Design review: a nanobody against a bacterial RNA polymerase sigma subunit

The nanobody covers a mostly helical face of its target, the sigma subunit of a bacterial RNA polymerase. The middle of this face is greasy, lined with leucine, valine, methionine and tryptophan, while arginines and lysines stand around it and a few acidic residues lie near its edges. Sigma subunits guide the polymerase to promoters. All structures and binding outcomes here were computed by a model, not measured, so whether any of these designs really binds is unknown.

Target sequence: MTESRATIARKKRFERLVAVLHRDMYRYAVWLNRDPGIAEDVVQEALLRAWKSLDSLRDDSAAKQWVLTIVRRENARYFERKRLETVDVDNLTPAQSLIIAEDEDSDTDDMRRALFELEDDYREPLVLQVLLGYTTDEIAALMGIKAGAVLTRLHRARHKLKAQFDTGATS

Starting nanobody sequence: EVQLVESGGGLVQAGESLRLSCAASGSLFGVLAMGWYRQPPGKQREGVAAIIFGDDTYYAESVKGRFAISKANAKNTVYLQMNSLRPEDTAVYYCKVFTLFGSYWGQGTQVTVSS

Predicted complex (target, then binder):
């Protein structure tokens, strides 16, 4: 057959990366957009971009951060297109929009719902640390903010979770 | 599918100690908190102790200074050390794990403290 060794090696490298990272990509996309169907579409587009850009990934040890950056960008592109297509909803936050859009979701958790009421600036660093294991410095680099701001936002998120334990208790 | 298995409950005398364990089977992703609730006889379930992401802790006022929560990350296991037990601590103790994708309850382990 006519496939070169380089083409076969490139396909195998990509398949290996996808096998390891696809679940992380999907879970991150769900947290960014709160819709499993949108998350699947975002991950599909991110995989296409990752394939096209695979040669720019010089070291596979950086693959997780690299591909999740692509997911973040594709999610932003999806919501930029959607914002241009919708009626004026400037009063709604992503958490409020998720609540409205997923009214029929039967698999909810009061703590998860409370986290969706956080502003995006607090929710994203929490998700990066908790789901993907990013350090404070890695979060700061990805989000383009200072490490001190990341620490402050994570501290606020922890205190919100702690308060949910108190409100769930009765004496 | 995550399952939580509690162990370490039993019958003890007031003033004694017990150590509860909760081991999670399956893959845990996006863990926000791991902790313990208890349901005393005839009462509503109440929070006891938790470890929140970043290793911050919560304790109910009634157990502060007597109970200590800890975890073993490599084993996906959380422990509750219960010292200076009192008859009021008699309850079914439930492990709960909160994740970004939902929460999971254990089946509970009975702790009975006789005077």

Residues are numbered sequentially along each chain. In the starting design, the binder's Leu32 (CDR1), Phe53 (CDR2) and Leu100 (CDR3) filled the greasy middle. Asp56 in CDR2 paired with the target's Lys162, and Tyr58 hydrogen-bonded to its Asp166. This design was the first current lead.

1. The first variant carried Phe29Val/Val31Tyr/Ser103His. In CDR1, Phe29 lay on the target's Arg27 and Val31 only grazed Val130; in CDR3, Ser103 hydrogen-bonded to Asp109. Computed binding went down, and the current lead stayed in place. Val29 kept just a faint touch on Leu131, Tyr31 gained nothing over valine, and His103 moved its hydrogen bond to Thr108. Losing the broad aromatic face at 29 may have contributed, but the three substitutions were not separated.

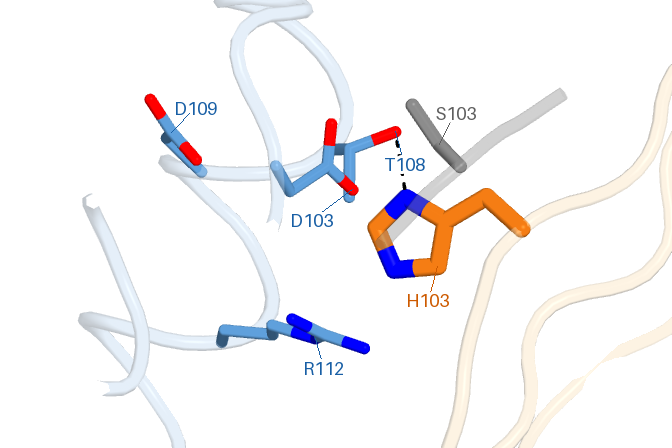
Close-up of Ser103His, with the old side chain gray, the new one orange and target residues, including Thr108 and Asp109, blue. Only one of the repeated predictions is pictured each time, with dashes for its possible hydrogen bonds; the discussion ignores those that don't recur across predictions.

2. Val31Ile/Gly54Ser/Phe101Tyr came next. Val31 and Gly54 (CDR2) made only marginal contact, with Val130 and Arg158, whereas Phe101 in CDR3 sat against Arg27, Trp31 and Leu131. The calculation strongly disfavored this variant, so the lead was unchanged. Ile31 and Ser54 touched the target as lightly as before, while Tyr101 lost Leu131. A polar hydroxyl near a greasy residue is one possible cause, though the contacts do not settle which substitution did the harm.

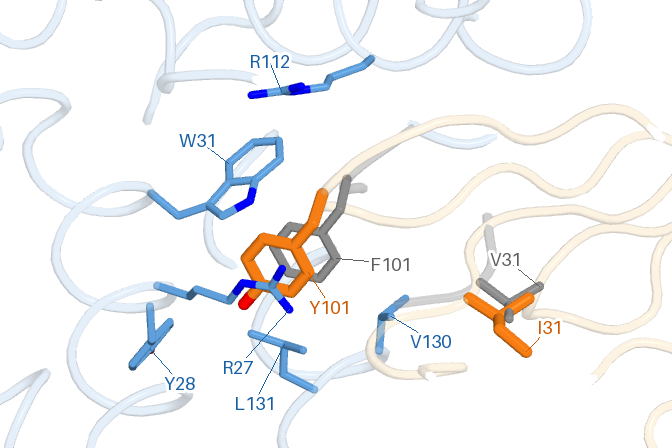
Close-up of Phe101Tyr and Val31Ile near target residues Arg27, Trp31, Val130 and Leu131.

3. Ile52Leu/Phe53Trp/Leu100Phe altered two CDR2 residues and one in CDR3. Ile52 rested on Arg158 and Lys162; Phe53 was buried among Leu126, Val130, Ala157, Arg158 and Leu161; Leu100 met Trp31, Val127, Val130 and Leu131. The variant was predicted to bind far more weakly and was set aside. The pose shifted: Leu52 turned to Phe165, Trp53 gained a hydrogen bond to Gln129, and Phe100 reached further, to Leu115 and Leu126. Asp56 exchanged its salt bridge with Lys162 for one with Arg158. The larger ring at 100 found good company, so the loss probably arose elsewhere in the trio.

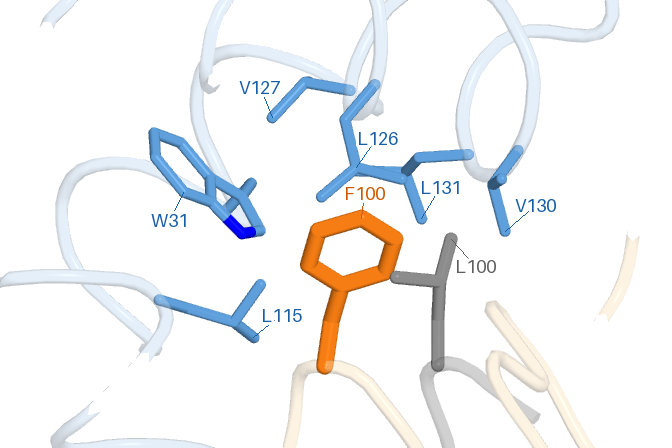
Close-up of Leu100Phe among target residues Trp31, Leu115, Leu126, Val127, Val130 and Leu131.

4. Ala33Ile/Leu100Phe again placed phenylalanine at 100, this time with a change in CDR1, where Ala33 touched only Phe165. Computed binding went up, and both substitutions were carried into the current lead. Ile33 added Met111 to its contact with Phe165, and Phe100 again spread over Trp31, Leu115, Leu126, Val127, Val130 and Leu131. The pose moved, and framework Tyr37 gained contacts around Phe165, Gly168 and Ala169. More greasy surface in a greasy region is the likely reason, shared between the two.

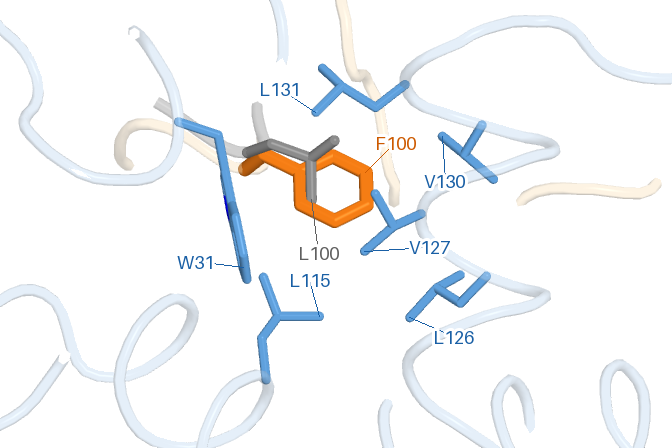
Close-up of Leu100Phe beside target residues Trp31, Leu115, Leu126, Val127, Val130 and Leu131.

5. Phe29Glu/Ile52Phe/Phe101Val touched all three CDRs. In the current lead, Phe29 and Phe101 both leaned on Leu131, and Ile52 covered Arg158 and Lys162. The calculation favored the variant, and all three substitutions were kept. Glu29 formed salt bridges with Arg23 and Arg27, Phe52 held the same two basic residues, and Val101 only brushed Arg112. Opposite charges meeting at 29 offer the clearest explanation, although the other two changes may have helped.

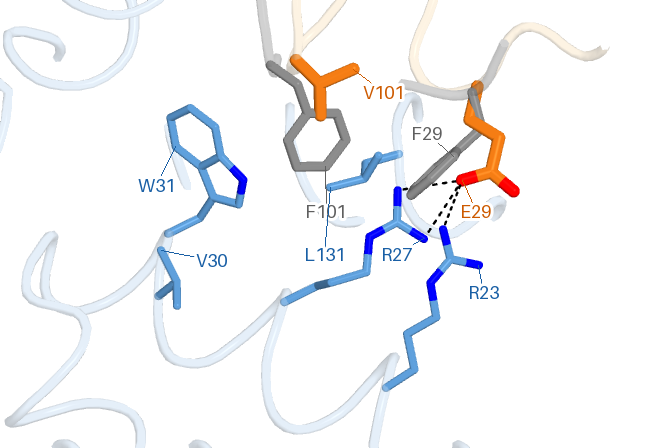
Close-up of Phe29Glu and Phe101Val near target residues Arg23, Arg27, Trp31 and Leu131.

6. Ile33Ala/Phe53Trp returned position 33 to its original alanine and enlarged position 53. Ile33 touched Met111 and Phe165; Phe53 filled the pocket around Leu126, Val130, Ala157 and Arg158. The variant was predicted to bind more weakly, so the lead stood. Ala33 made no lasting contact, while Trp53 remained buried and gained a hydrogen bond to Gln129. Tyr37 and Arg45, both in the framework, lost hydrogen bonds to the target's backbone. The missing side-chain bulk at 33 is a plausible cause.

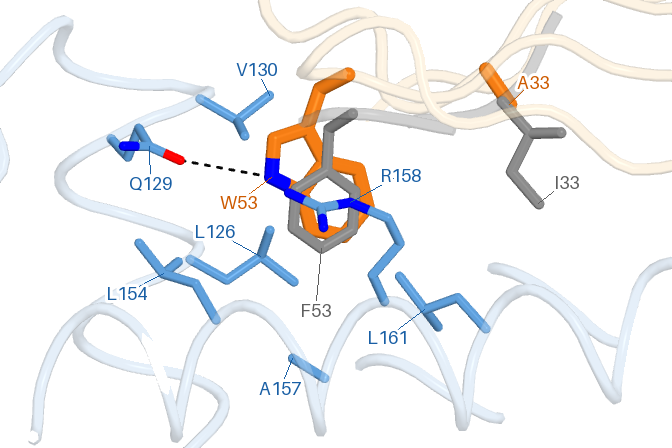
Close-up of Phe53Trp and Ile33Ala, with target residues Leu126, Gln129, Val130, Arg158 and Leu161.

7. Gly30Ile/Val101Thr/Gly102His changed one CDR1 and two CDR3 residues. Gly30 skimmed Val130 and Leu131, Val101 brushed Arg112, and Gly102 had no lasting contact. Computed binding fell, and nothing was carried forward. Ile30 did settle on Val130 and Leu131, but Thr101 and His102 merely grazed Asp109. Meanwhile Glu29 lost its salt bridge with Arg23 and Ile33 its contact with Phe165, so the local gain at 30 may have cost more nearby.

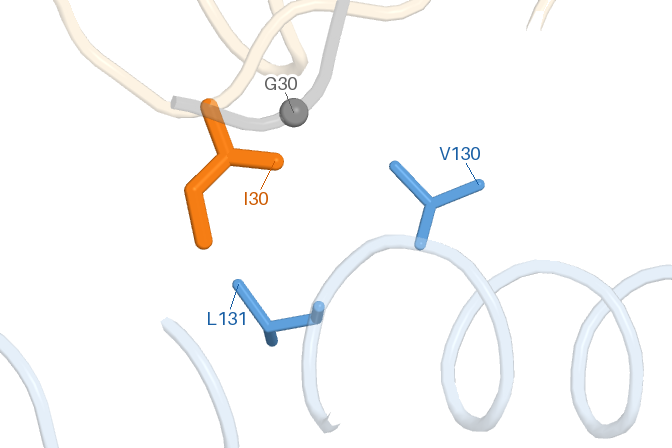
Close-up of Gly30Ile beside target residues Val130 and Leu131.

8. Leu32Tyr/Lys96Tyr/Phe98Ala replaced a central CDR1 residue and two in CDR3. Leu32 sat among Met111, Leu115, Leu126 and Val130; Lys96 hydrogen-bonded to Ser171 and to the backbone of Gly168; Phe98 lay on Met111, Gln164 and Phe165. Computed binding dropped sharply, leaving the lead as it was. Tyr32 kept Leu115 and bonded to the backbone of Met111, Tyr96 covered Met111 and Phe165, and Ala98 touched nothing steadily. The pose also shifted. Lost greasy contact at 32 and 98 fits the result, without showing which mattered more.

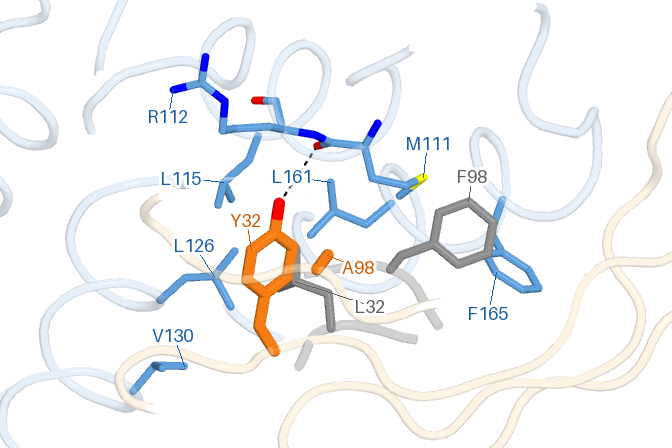
Close-up of Leu32Tyr and Phe98Ala near target residues Met111, Leu115, Leu126, Val130 and Phe165.

9. Leu32Ile/Met34Tyr paired a subtle change with a large one, both in CDR1. Leu32 had the greasy contacts just described, and Met34 had no lasting contact with the target. The calculation scored this variant about level with the current lead, which was retained. Ile32 kept Met111 and Leu115 but lost Leu126 and Val130, while Tyr34 still made no steady contact. Isoleucine is as greasy as leucine, which may be why so little changed.

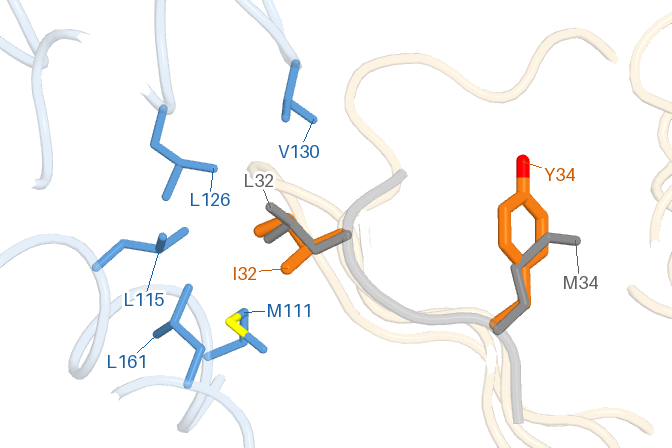
Close-up of Leu32Ile and Met34Tyr, with target residues Met111, Leu115, Leu126, Val130 and Leu161.

10. Phe53Leu/Tyr58Pro/Phe100Leu acted on CDR2 and CDR3. Phe53 and Phe100 were both buried in the greasy middle, and Tyr58 lay against Phe165. Predicted binding was much weaker, and the lead held. The model gave no trustworthy placement for this variant, so its new contacts cannot be read. All three substitutions removed aromatic rings from the interface, a likely but unseparated cause.

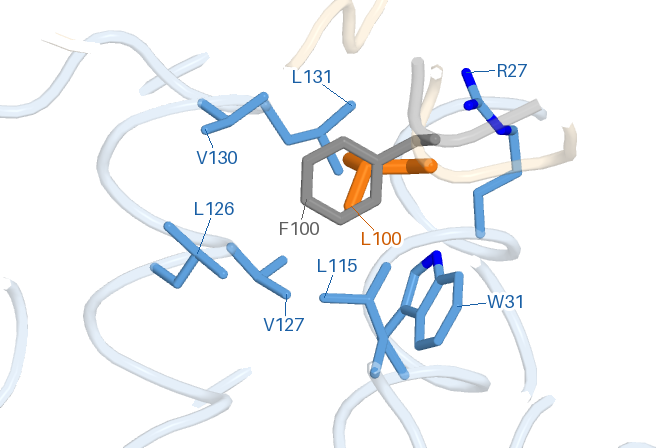
Close-up of Phe100Leu near target residues Trp31, Leu115, Leu126, Val127, Val130 and Leu131.

11. Leu32Ile/Phe53Trp joined two substitutions already seen in other company. Leu32 touched Met111, Leu115, Leu126 and Val130, and Phe53 sat over Leu126, Val130, Ala157 and Arg158. Computed binding was essentially unchanged, so the lead was kept. Ile32 retained Met111 and Leu115; Trp53 held Leu126, Val130 and Arg158 and added a hydrogen bond to Gln129. A large aromatic ring thus seems tolerable at 53 in this setting.

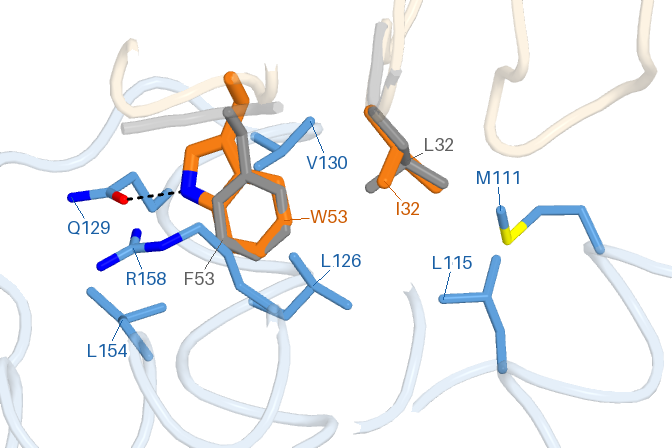
Close-up of Phe53Trp and Leu32Ile among target residues Met111, Leu115, Leu126, Gln129, Val130 and Arg158.

12. Gly30Ser/Phe52Trp/Gly54Val changed one CDR1 and two CDR2 residues. Gly30 skimmed Val130 and Leu131, Phe52 covered Arg158 and Lys162, and Gly54 grazed Arg158. The calculation disfavored the variant heavily, and none of it was kept. Its placement was too uncertain to give contacts, so the cause remains open; added bulk at 52 and 54 is one possibility.

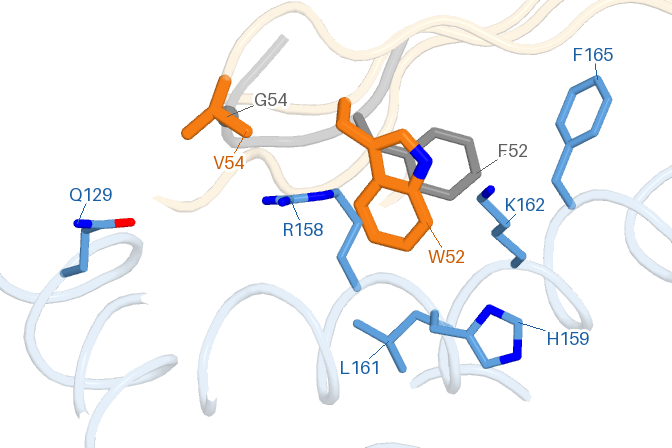
Close-up of Phe52Trp and Gly54Val, laid onto the earlier design's pose, near target residues Arg158, Leu161, Lys162 and Phe165.

13. Leu32Tyr/Gly102Tyr put tyrosine at a buried CDR1 position and at a CDR3 position without lasting contact. Leu32 again lay on Met111, Leu115, Leu126 and Val130. The variant was predicted to bind far more weakly, and the lead remained. Tyr32 touched Leu115, Val130 and Leu161, and Tyr102 met Asp103, but Tyr37 lost its contacts with Gly168 and Ala169. A polar hydroxyl suits the greasy site at 32 poorly, which may explain part of the loss.

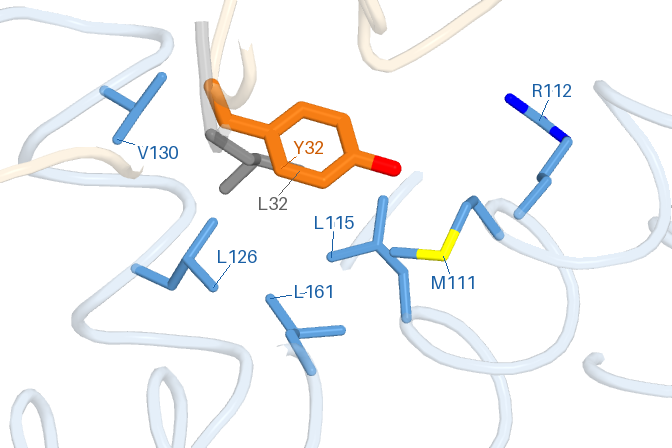
Close-up of Leu32Tyr among target residues Met111, Leu115, Leu126, Val130 and Leu161.

14. Ile33Trp/Asp56Asn combined a larger CDR1 side chain with the removal of a charge in CDR2. Ile33 touched Met111 and Phe165, and Asp56 formed a salt bridge with Arg158. Computed binding rose, and both substitutions entered the current lead. Trp33 lay against Phe165, an aromatic pairing that may have helped. Asn56 stayed on Arg158 and hydrogen-bonded to Lys162, while Tyr58 regained its hydrogen bond to Asp166. The two effects were not isolated.

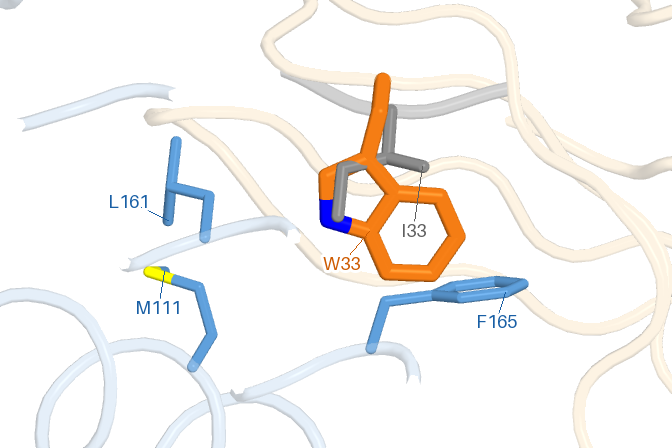
Close-up of Ile33Trp near target residues Met111, Leu161 and Phe165.

15. Phe53Asn/Ser103Phe made a buried CDR2 residue polar and a CDR3 residue greasy. Phe53 was enclosed by Leu126, Val130, Leu154, Arg158 and Leu161; Ser103 grazed Asp107 and Met111. Computed binding fell steeply, and the lead was unchanged. Asn53 hydrogen-bonded to Gln129 and Arg158 but kept only Val130 of its greasy neighbors, and Phe103 gained Met111. A polar side chain in a greasy pocket is the likeliest problem.

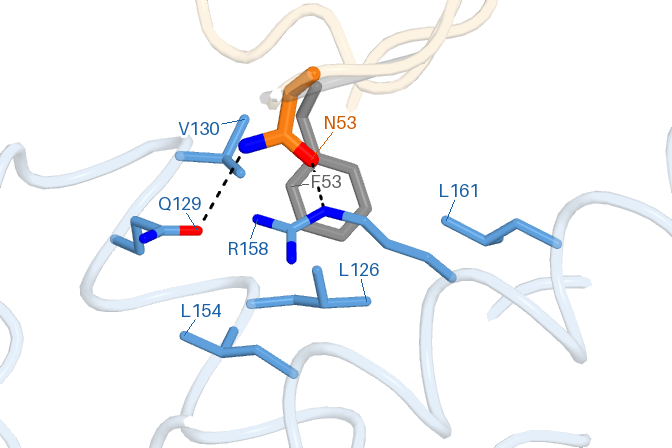
Close-up of Phe53Asn among target residues Leu126, Gln129, Val130, Leu154, Arg158 and Leu161.

16. Val31Ile/Leu32Asn changed neighboring CDR1 residues. Val31 brushed Val130, while Leu32 lay among Leu115, Leu126, Val130 and Leu161. The variant was strongly disfavored by the calculation and was not adopted. No reliable placement was available to show new contacts. Polar asparagine in place of buried leucine is the probable cause.

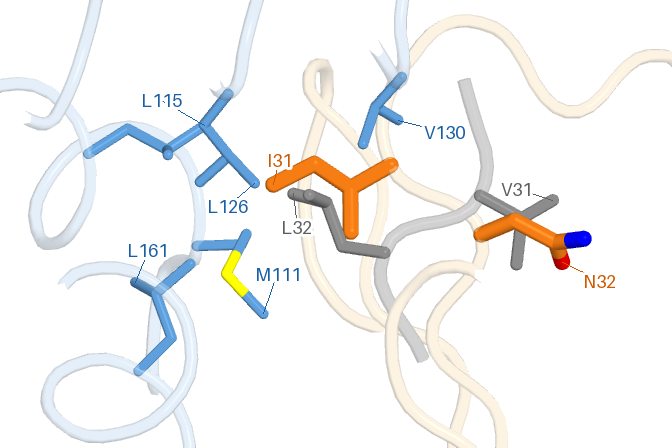
Close-up of Leu32Asn and Val31Ile near target residues Met111, Leu115, Leu126, Val130 and Leu161.

The overall best was therefore the variant with Ile33Trp/Asp56Asn, predicted to bind far more tightly than the starting design. Relative to that start, it carried Phe29Glu/Ala33Trp/Ile52Phe/Asp56Asn/Leu100Phe/Phe101Val.

Final nanobody sequence: EVQLVESGGGLVQAGESLRLSCAASGSLEGVLWMGWYRQPPGKQREGVAAIFFGDNTYYAESVKGRFAISKANAKNTVYLQMNSLRPEDTAVYYCKVFTFVGSYWGQGTQVTVSS

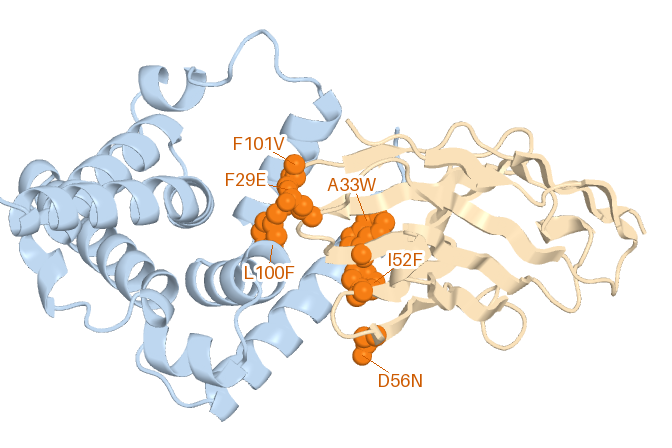
The whole final complex, with the target pale blue, the binder pale orange and the side chains that differ from the start shown as orange spheres.

What this target wants from a binder, as far as the predictions showed, was a greasy core with matched polar contacts around it. Positions 32, 53 and 100 carried that core. The predictions favored leucine or isoleucine at 32, and every variant with tyrosine or asparagine there lost heavily. Position 53 favored a large aromatic: phenylalanine was kept, tryptophan had mixed results depending on its partners, and the variants with leucine or asparagine did badly. Phenylalanine at 100 appeared in both a losing and a winning variant, but its wide greasy contacts supported keeping it.

Around the core, position 33 favored bulk that reaches Phe165, and glutamate at 29 suited Arg23 and Arg27. Phenylalanine at 52 and asparagine at 56 served well beside Arg158 and Lys162, though each arrived with other substitutions. Tyr58 was best left in place, since its only replacement, proline, came in a heavily losing variant. The predictions advised against polar side chains in the greasy middle and against losing aromatic rings there. They also gave no support for added bulk at 30, 54 or 102, although none of those changes was tested alone.